# Mutating a nanobody against A3DCH1

The target, from the protein with UniProt accession A3DCH1: NDLLYERTFDEGLCFPWHTCEDSGGKCDFAVVDVPGEPGNKAFRLTVIDKGQNKWSVQMRHRGITLEQGHTYTVRFTIWSDKSCRVYAKIGQMGEPYTEYWNNNWNPFNLTPGQKLTVEQNFTMNYPTDDTCEFTFHLGGELAAGTPYYVYLDDVSLYDP

The starting nanobody, numbered sequentially along its chain: QLQLVESGGGLVQPGGSLRLSCEASGFTFSSYAMGWYRQAPGKQRELVAFISSGGSTNYADSVKGRFTISRDNAKNTVYLQMNSLRPEDTAIYYCVKDRGTPWGSEDYWGKGTPVTVSS

Predicted structure:
Amino acid sequence: NDLLYERTFDEGLCFPWHTCEDSGGKCDFAVVDVPGEPGNKAFRLTVIDKGQNKWSVQMRHRGITLEQGHTYTVRFTIWSDKSCRVYAKIGQMGEPYTEYWNNNWNPFNLTPGQKLTVEQNFTMNYPTDDTCEFTFHLGGELAAGTPYYVYLDDVSLYDP
Amino acid sequence: QLQLVESGGGLVQPGGSLRLSCEASGFTFSSYAMGWYRQAPGKQRELVAFISSGGSTNYADSVKGRFTISRDNAKNTVYLQMNSLRPEDTAIYYCVKDRGTPWGSEDYWGKGTPVTVSS
Repeated sequence: NDLLYERTFDEGLCFPWHTCEDSGGKCDFAVVDVPGEPGNKAFRLTVIDKGQNKWSVQMRHRGITLEQGHTYTVRFTIWSDKSCRVYAKIGQMGEPYTEYWNNNWNPFNLTPGQKLTVEQNFTMNYPTDDTCEFTFHLGGELAAGTPYYVYLDDVSLYDP
Repeated sequence: QLQLVESGGGLVQPGGSLRLSCEASGFTFSSYAMGWYRQAPGKQRELVAFISSGGSTNYADSVKGRFTISRDNAKNTVYLQMNSLRPEDTAIYYCVKDRGTPWGSEDYWGKGTPVTVSS
């Protein structure tokens, strides 16, 4: 059972994936064909202004409930046309902003021309929480020289 | 002081149309993405339509092709044009401003405008 409504983007749809802009951050999004991969589409974030903070530019999926005691598999493929970092996390979308998965607080490094595929497990050790989101922070010190693209594809939050 | 004021809701027959407006103040409107959520009786709030600061849009499947979100940055206003309304669209509709934080994002919500679709 996958907790994400939209995972592959291959039909040209991205709902409920959307963006966040804060503290001078500016971005936009589209679903685009992946060059050299007929029939494959990805969510493309355009980073236009990095803003002041890591969270100033985000792409995210809300409407997630994490159940206490469940072990989830998080998976995604992400890449960019510039060398940049991305801080990925799954956690509360409001106070106190508890992060239930965040790659041990380490951003991922993206290298131009290389797709990064991430697959990790985590166990929900907190009480069941229906206020969760899966978000990628791309602003501030994480960013490359703007403008540039970050692509997300084959994203999953699986509860076996 | 940040404010979001929704208007344009009301009672409408199935197949009818309404245009919701949300006038924003207290922040630099053109710098933020905006969204419309709705909450039907006994249900959780759900995202209906989203628009980035640059004008890119996203819609729930249940409203795609029937609803259109738009923004007018000169008037600090976001709109939801709702066509071909159905009884299941009955809900309180909320205008929402997204806001990022170090640990996630925090939304600011308007008071809501009720929409009732019934014969």

All structures and binding outcomes here are computed predictions, not measurements.

## The binder's CDR loops

Q: In round 1, V96->A/T101->E/W103->Y would impair recognition of the target. True?

A: Not true; predicted recognition stays equally poor. The mutations trim a hydrophobic side chain at the base of CDR3, add a negative charge and exchange one aromatic ring for another. Neither version docks reliably, so there are no contacts to compare. The starting design remains the parent.

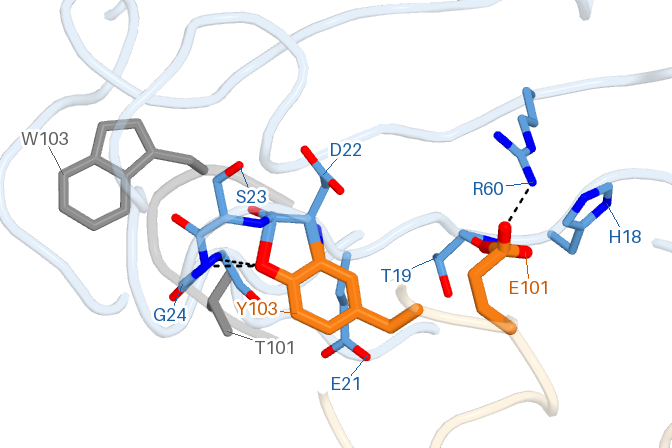
W103->Y/T101->E near target H18, E21, D22 and R60, with the old binder overlaid on the new pose, old side chains gray, new ones orange and target residues blue. Each close-up shows one of several predicted models, with close polar atoms joined by dashes; the text counts only contacts that most of the models share.

Q: In which direction does N58->H/V96->A push binding in round 2?

A: Nowhere; predicted binding stays put. Replacing a CDR2 amide with an imidazole ring, alongside the same trim in CDR3, still gives no dependable placement. The parent is unchanged.

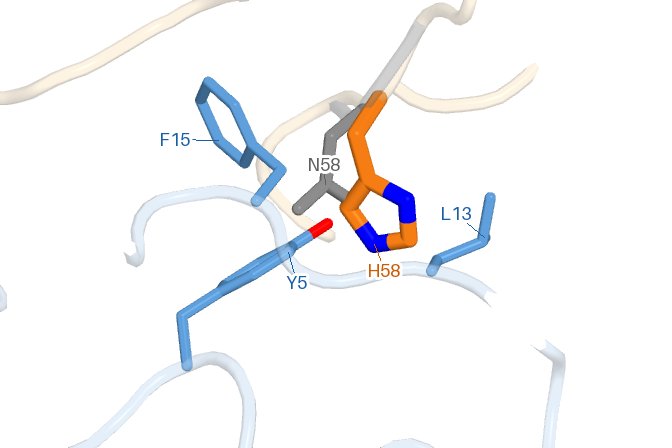
N58->H near target Y5, L13 and F15, with the old binder overlaid on the new pose.

Q: Can you tell me whether G35->A/V96->A, in round 3, improves or worsens binding?

A: Neither; the prediction looks neutral. CDR1 gains a methyl group and the base of CDR3 loses bulk, but docking remains uncertain. This variant nevertheless becomes the parent, so both alanines carry forward without an evident benefit.

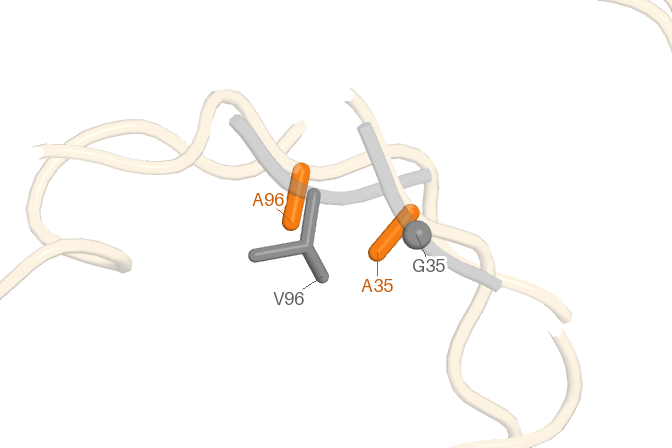
G35->A/V96->A, with no target residue close enough to draw.

Q: What is the expected binding outcome of S56->H/D98->E in round 4?

A: Probably unchanged binding, as poor as the parent's. A larger polar side chain in CDR2 and a longer acid in CDR3 establish no trustworthy interface. Both are dropped.

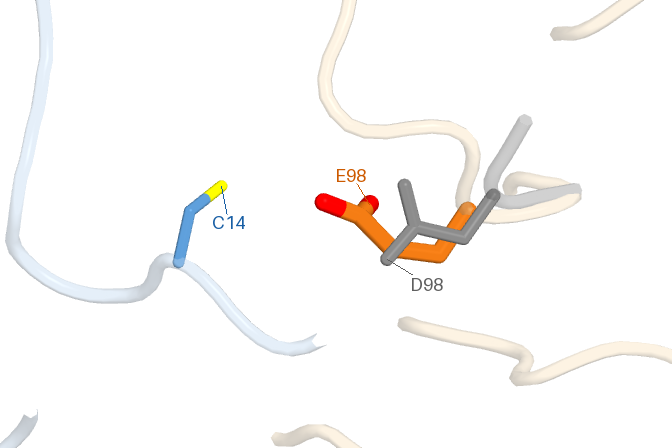
D98->E near target C14, with the old binder overlaid on the new pose.

Q: In terms of binding, is round 5's A35->G/K97->R variant an improvement or a regression over the parent?

A: Neither; it is predicted to perform on par. Glycine returns to CDR1, and arginine preserves a positive charge in CDR3. The binder still has no settled position on the target, and the parent stays.

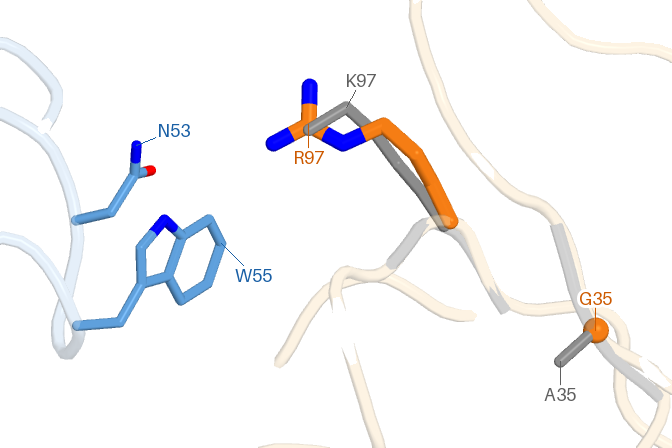
K97->R/A35->G with target N53 and W55, the old binder overlaid on the new pose.

Q: In round 6, does A35->G/T101->H help or hurt?

A: Neither, by prediction. The same return to glycine now accompanies a ring in place of a small CDR3 hydroxyl side chain. Docking is too uncertain to interpret, and neither mutation is kept.

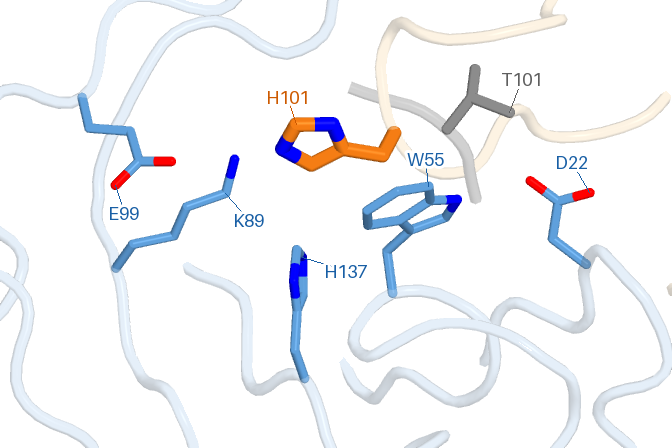
T101->H with target D22, W55, K89, E99 and H137.

Q: In round 7, A35->G/W103->F would impair recognition of the target. True?

A: Not true; modelled recognition holds at the same poor level. Phenylalanine keeps binder position 103 aromatic while removing tryptophan's hydrogen bond donor, but paired with the glycine it yields no credible pose. The round 3 design remains the parent.

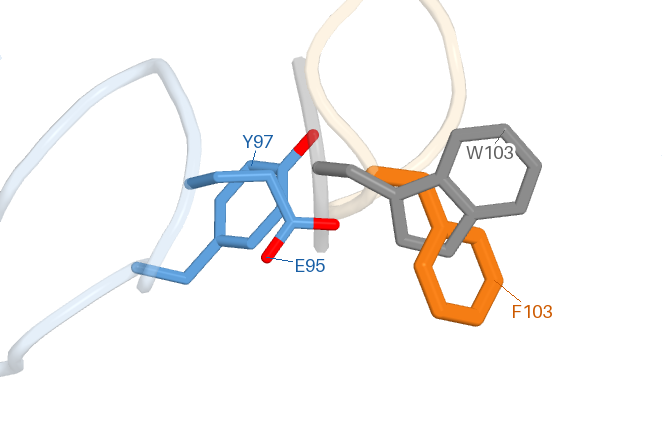
W103->F beside target E95 and Y97.

## The binder's framework and loops together

Q: In which direction does A35->S/D61->Y push binding in round 8?

A: Upward, in the prediction. Where the parent has no reliable pose, this variant rests its framework Y61 against target L13. Binder S35 makes no consistent target contact.

An aromatic ring suits a leucine neighbor better than a charged aspartate does, which makes Y61 the likelier contributor, although the paired mutations cannot be separated here. This variant becomes the parent.

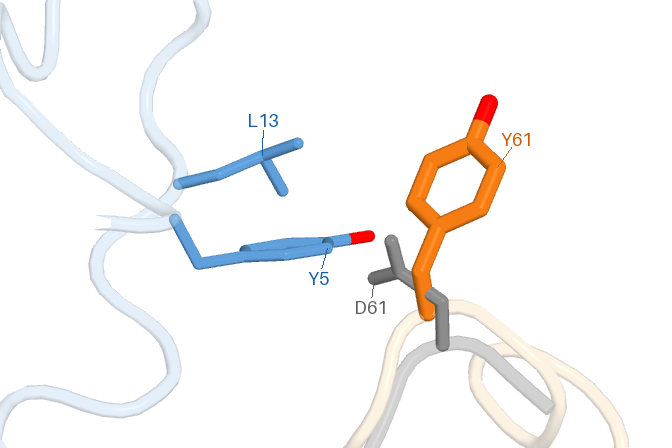
D61->Y beside target Y5 and L13.

Q: Can you tell me whether S31->D/A33->S/Y61->D, in round 9, improves or worsens binding?

A: It greatly worsens predicted binding. In the parent, binder S31 and A33 only graze target E21, while binder Y61 lies against target L13. The variant no longer docks convincingly. Losing the ring is a plausible cause, but either CDR1 mutation could contribute. All three are discarded.

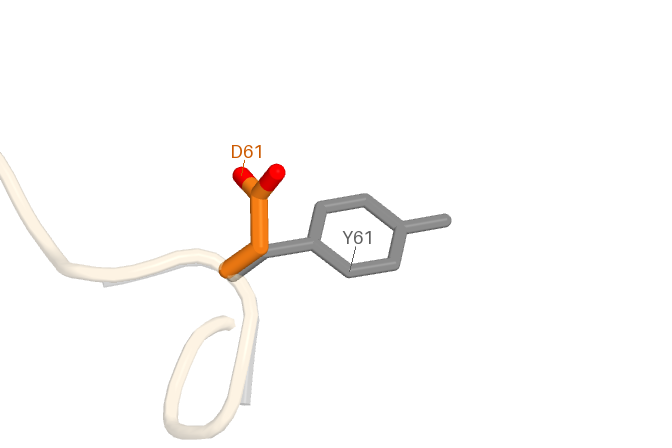
Y61->D, with the old binder overlaid on the new pose and no target residue close enough to draw.

Q: What is the expected binding outcome of N58->T/Y61->D in round 10?

A: Probably diminished binding. The parent's N58, in CDR2, sits against target C14, F15 and F29 and hydrogen bonds to the target backbone at F15 and W17. Replacing it while removing the ring beside target L13 alters two contact points at once, and the pose becomes unreliable. Either mutation could be responsible, and the parent stays.

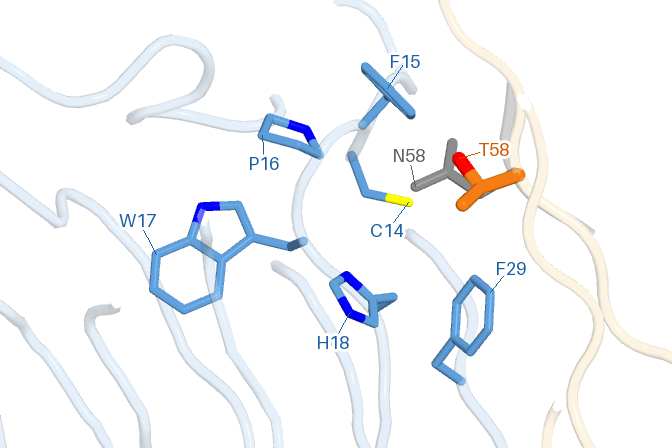
N58->T among target C14, F15, P16, W17, H18 and F29.

Q: In terms of binding, is round 11's A33->S/Y61->D/S105->T variant an improvement or a regression over the parent?

A: A predicted regression, and it is not kept. Binder A33 only brushes target E21 and binder S105 has no steady partner, yet the variant loses its defined pose. Rounds 9 through 11 share Y61->D, suggesting that this parent depends on the tyrosine's contact with target L13, though that mutation is never tested alone.

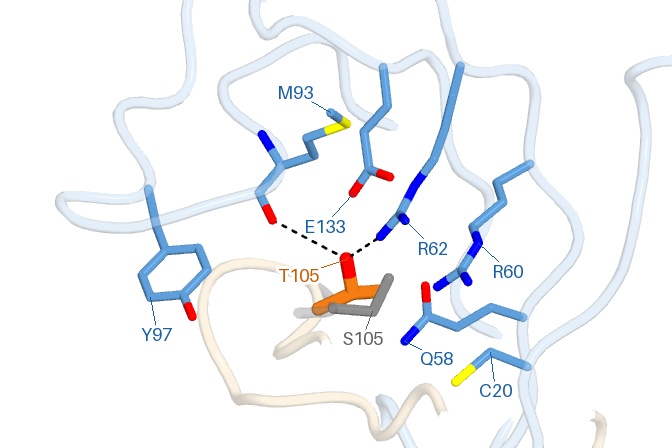
S105->T with target C20, R60, R62 and Y97 among the surrounding residues.

## CDR3 and the target surface around D22

Q: In round 12, does S31->D/G100->T/S105->T help or hurt?

A: It helps predicted binding by a large margin. Binder G100 only skims target C20, D22, W55 and Q58, whereas the new T100 hydrogen bonds to target D22. Binder T105, unlike the serine it replaces, packs against target D22, and its backbone hydrogen bonds to target Y97. Binder position 31 still just grazes target E21.

Elsewhere, binder Y61 gains packing against target Y5, and binder T101 gains a hydrogen bond to target Y97. The added hydroxyl at 100 and methyl at 105 may help seat CDR3, but no single mutation can take the credit. All three enter the parent.

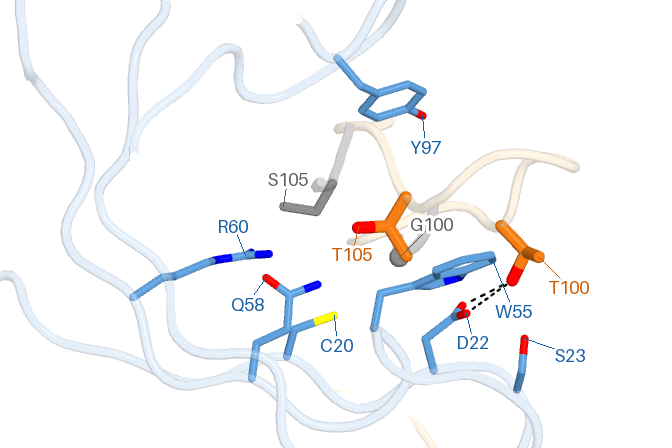
S105->T/G100->T with target C20, D22, W55, Q58 and Y97 among the surrounding residues.

Q: In round 13, T100->S would impair recognition of the target. True?

A: Not true; recognition is predicted to improve. Binder S100 keeps the hydrogen bond to target D22 and adds one to target S23. Because this mutation comes alone, the gain belongs to it. Shedding threonine's methyl probably frees the hydroxyl to fit this polar spot better. S100 carries forward.

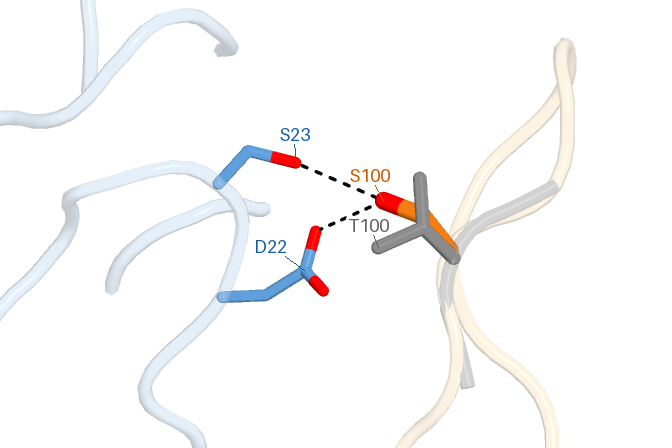
T100->S beside target D22 and S23.

## CDR1 and CDR2 along the target's F15 and H18

Q: In which direction does S35->Y/N58->T push binding in round 14?

A: Slightly upward, as computed. Binder S35 has no lasting contact, but the longer Y35 reaches target H18 and hydrogen bonds to target R60. Binder T58 retains asparagine's hydrogen bond to the target F15 backbone and its packing against target F29. It gives up the bond to target W17 and packing against target C14 and F15, while binder T105 loses contact with target C20.

The tyrosine's new contacts may narrowly outweigh these losses. The result also shows that T58 is tolerated here, adding to the suspicion of Y61->D in round 10. Both mutations join the parent.

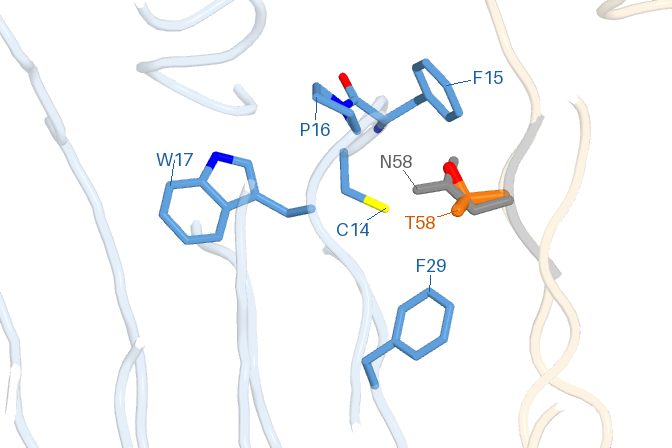
N58->T among target C14, F15, P16, W17 and F29.

## The target loop around Y97

Q: Can you tell me whether T101->W, in round 15, improves or worsens binding?

A: It sharply worsens modelled binding. The parent's T101, in CDR3, hydrogen bonds to target Y97, and with tryptophan there the binder cannot be placed reliably. The likely explanation is that the mutation removes a useful hydroxyl and forces a bulky ring into a space suited to a small residue. The parent keeps T101.

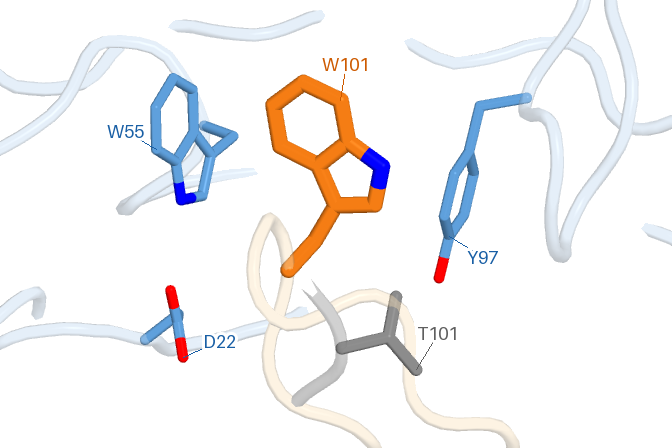
T101->W near target D22, W55 and Y97, with the old binder overlaid on the new pose.

Q: What is the expected binding outcome of Y59->M/W103->R in round 16?

A: Probably slightly improved binding. Binder W103 lies against target E95 and Y97. Arginine preserves the packing with Y97, forms a salt bridge with E95 and hydrogen bonds to the target P96 backbone. In CDR2, binder position 59 makes only glancing contact with target F15 as either residue. Meanwhile, binder T58 gains packing against target F15, and binder Q44 loses a hydrogen bond to target D130.

Arginine's long chain and positive tip seem well matched to a tyrosine beside an acid, although its effect is not isolated from methionine's. Both mutations are kept.

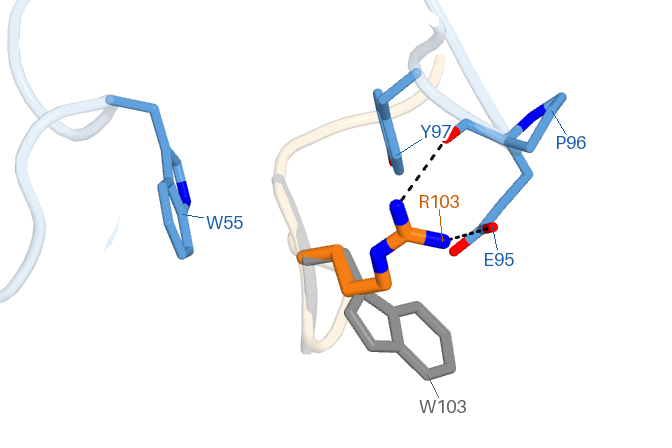
W103->R with target W55, E95, P96 and Y97.

## The whole interface

The round 16 design is the best overall, with a confidently modelled interface and far better predicted binding than the start. It carries S31->D/G35->Y/N58->T/Y59->M/D61->Y/V96->A/G100->S/W103->R/S105->T.

Its sequence: QLQLVESGGGLVQPGGSLRLSCEASGFTFSDYAMYWYRQAPGKQRELVAFISSGGSTTMAYSVKGRFTISRDNAKNTVYLQMNSLRPEDTAIYYCAKDRSTPRGTEDYWGKGTPVTVSS

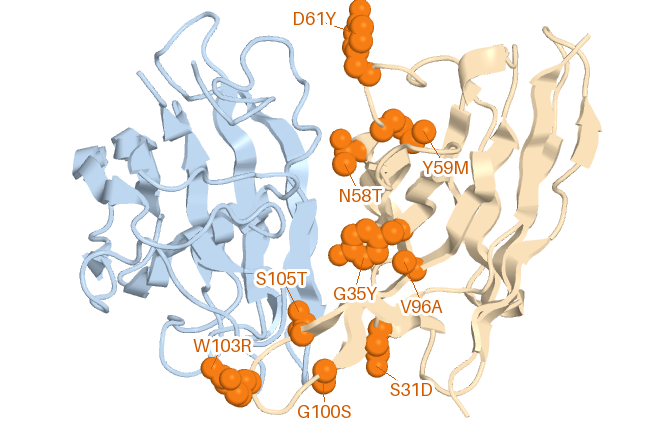
The final complex, with the target pale blue, the binder pale orange and side chains that differ from the start as orange spheres.

The predictions favor a binder that covers the target's hydrophobic L13, F15 and F29. Binder L47, A60 and T58 meet F15, while binder F50, S52, S56 and T58 surround F29. Binder K64 covers L13 in the final model, where Y61 is no longer a main contact despite its apparent earlier role. Aromatic rings at binder positions 35 and 50 suit target H18, with the tyrosine also bonding to target R60.

They also favor small hydroxyl side chains at polar sites: binder S52 and S56 at target D28, binder S53 at target E21 and K26, and binder T101 at target Y97. Serine is preferred to threonine at binder position 100, which ends up bonded to target D22 alone, while binder T105 spans target D22 and Y97. Complementary charges complete the fit, with binder D98, R103 and D107 pairing with target R60, E95 and R62, respectively.

The predictions argue against tryptophan's bulk at binder position 101 and, less directly, against aspartate in place of tyrosine at binder position 61.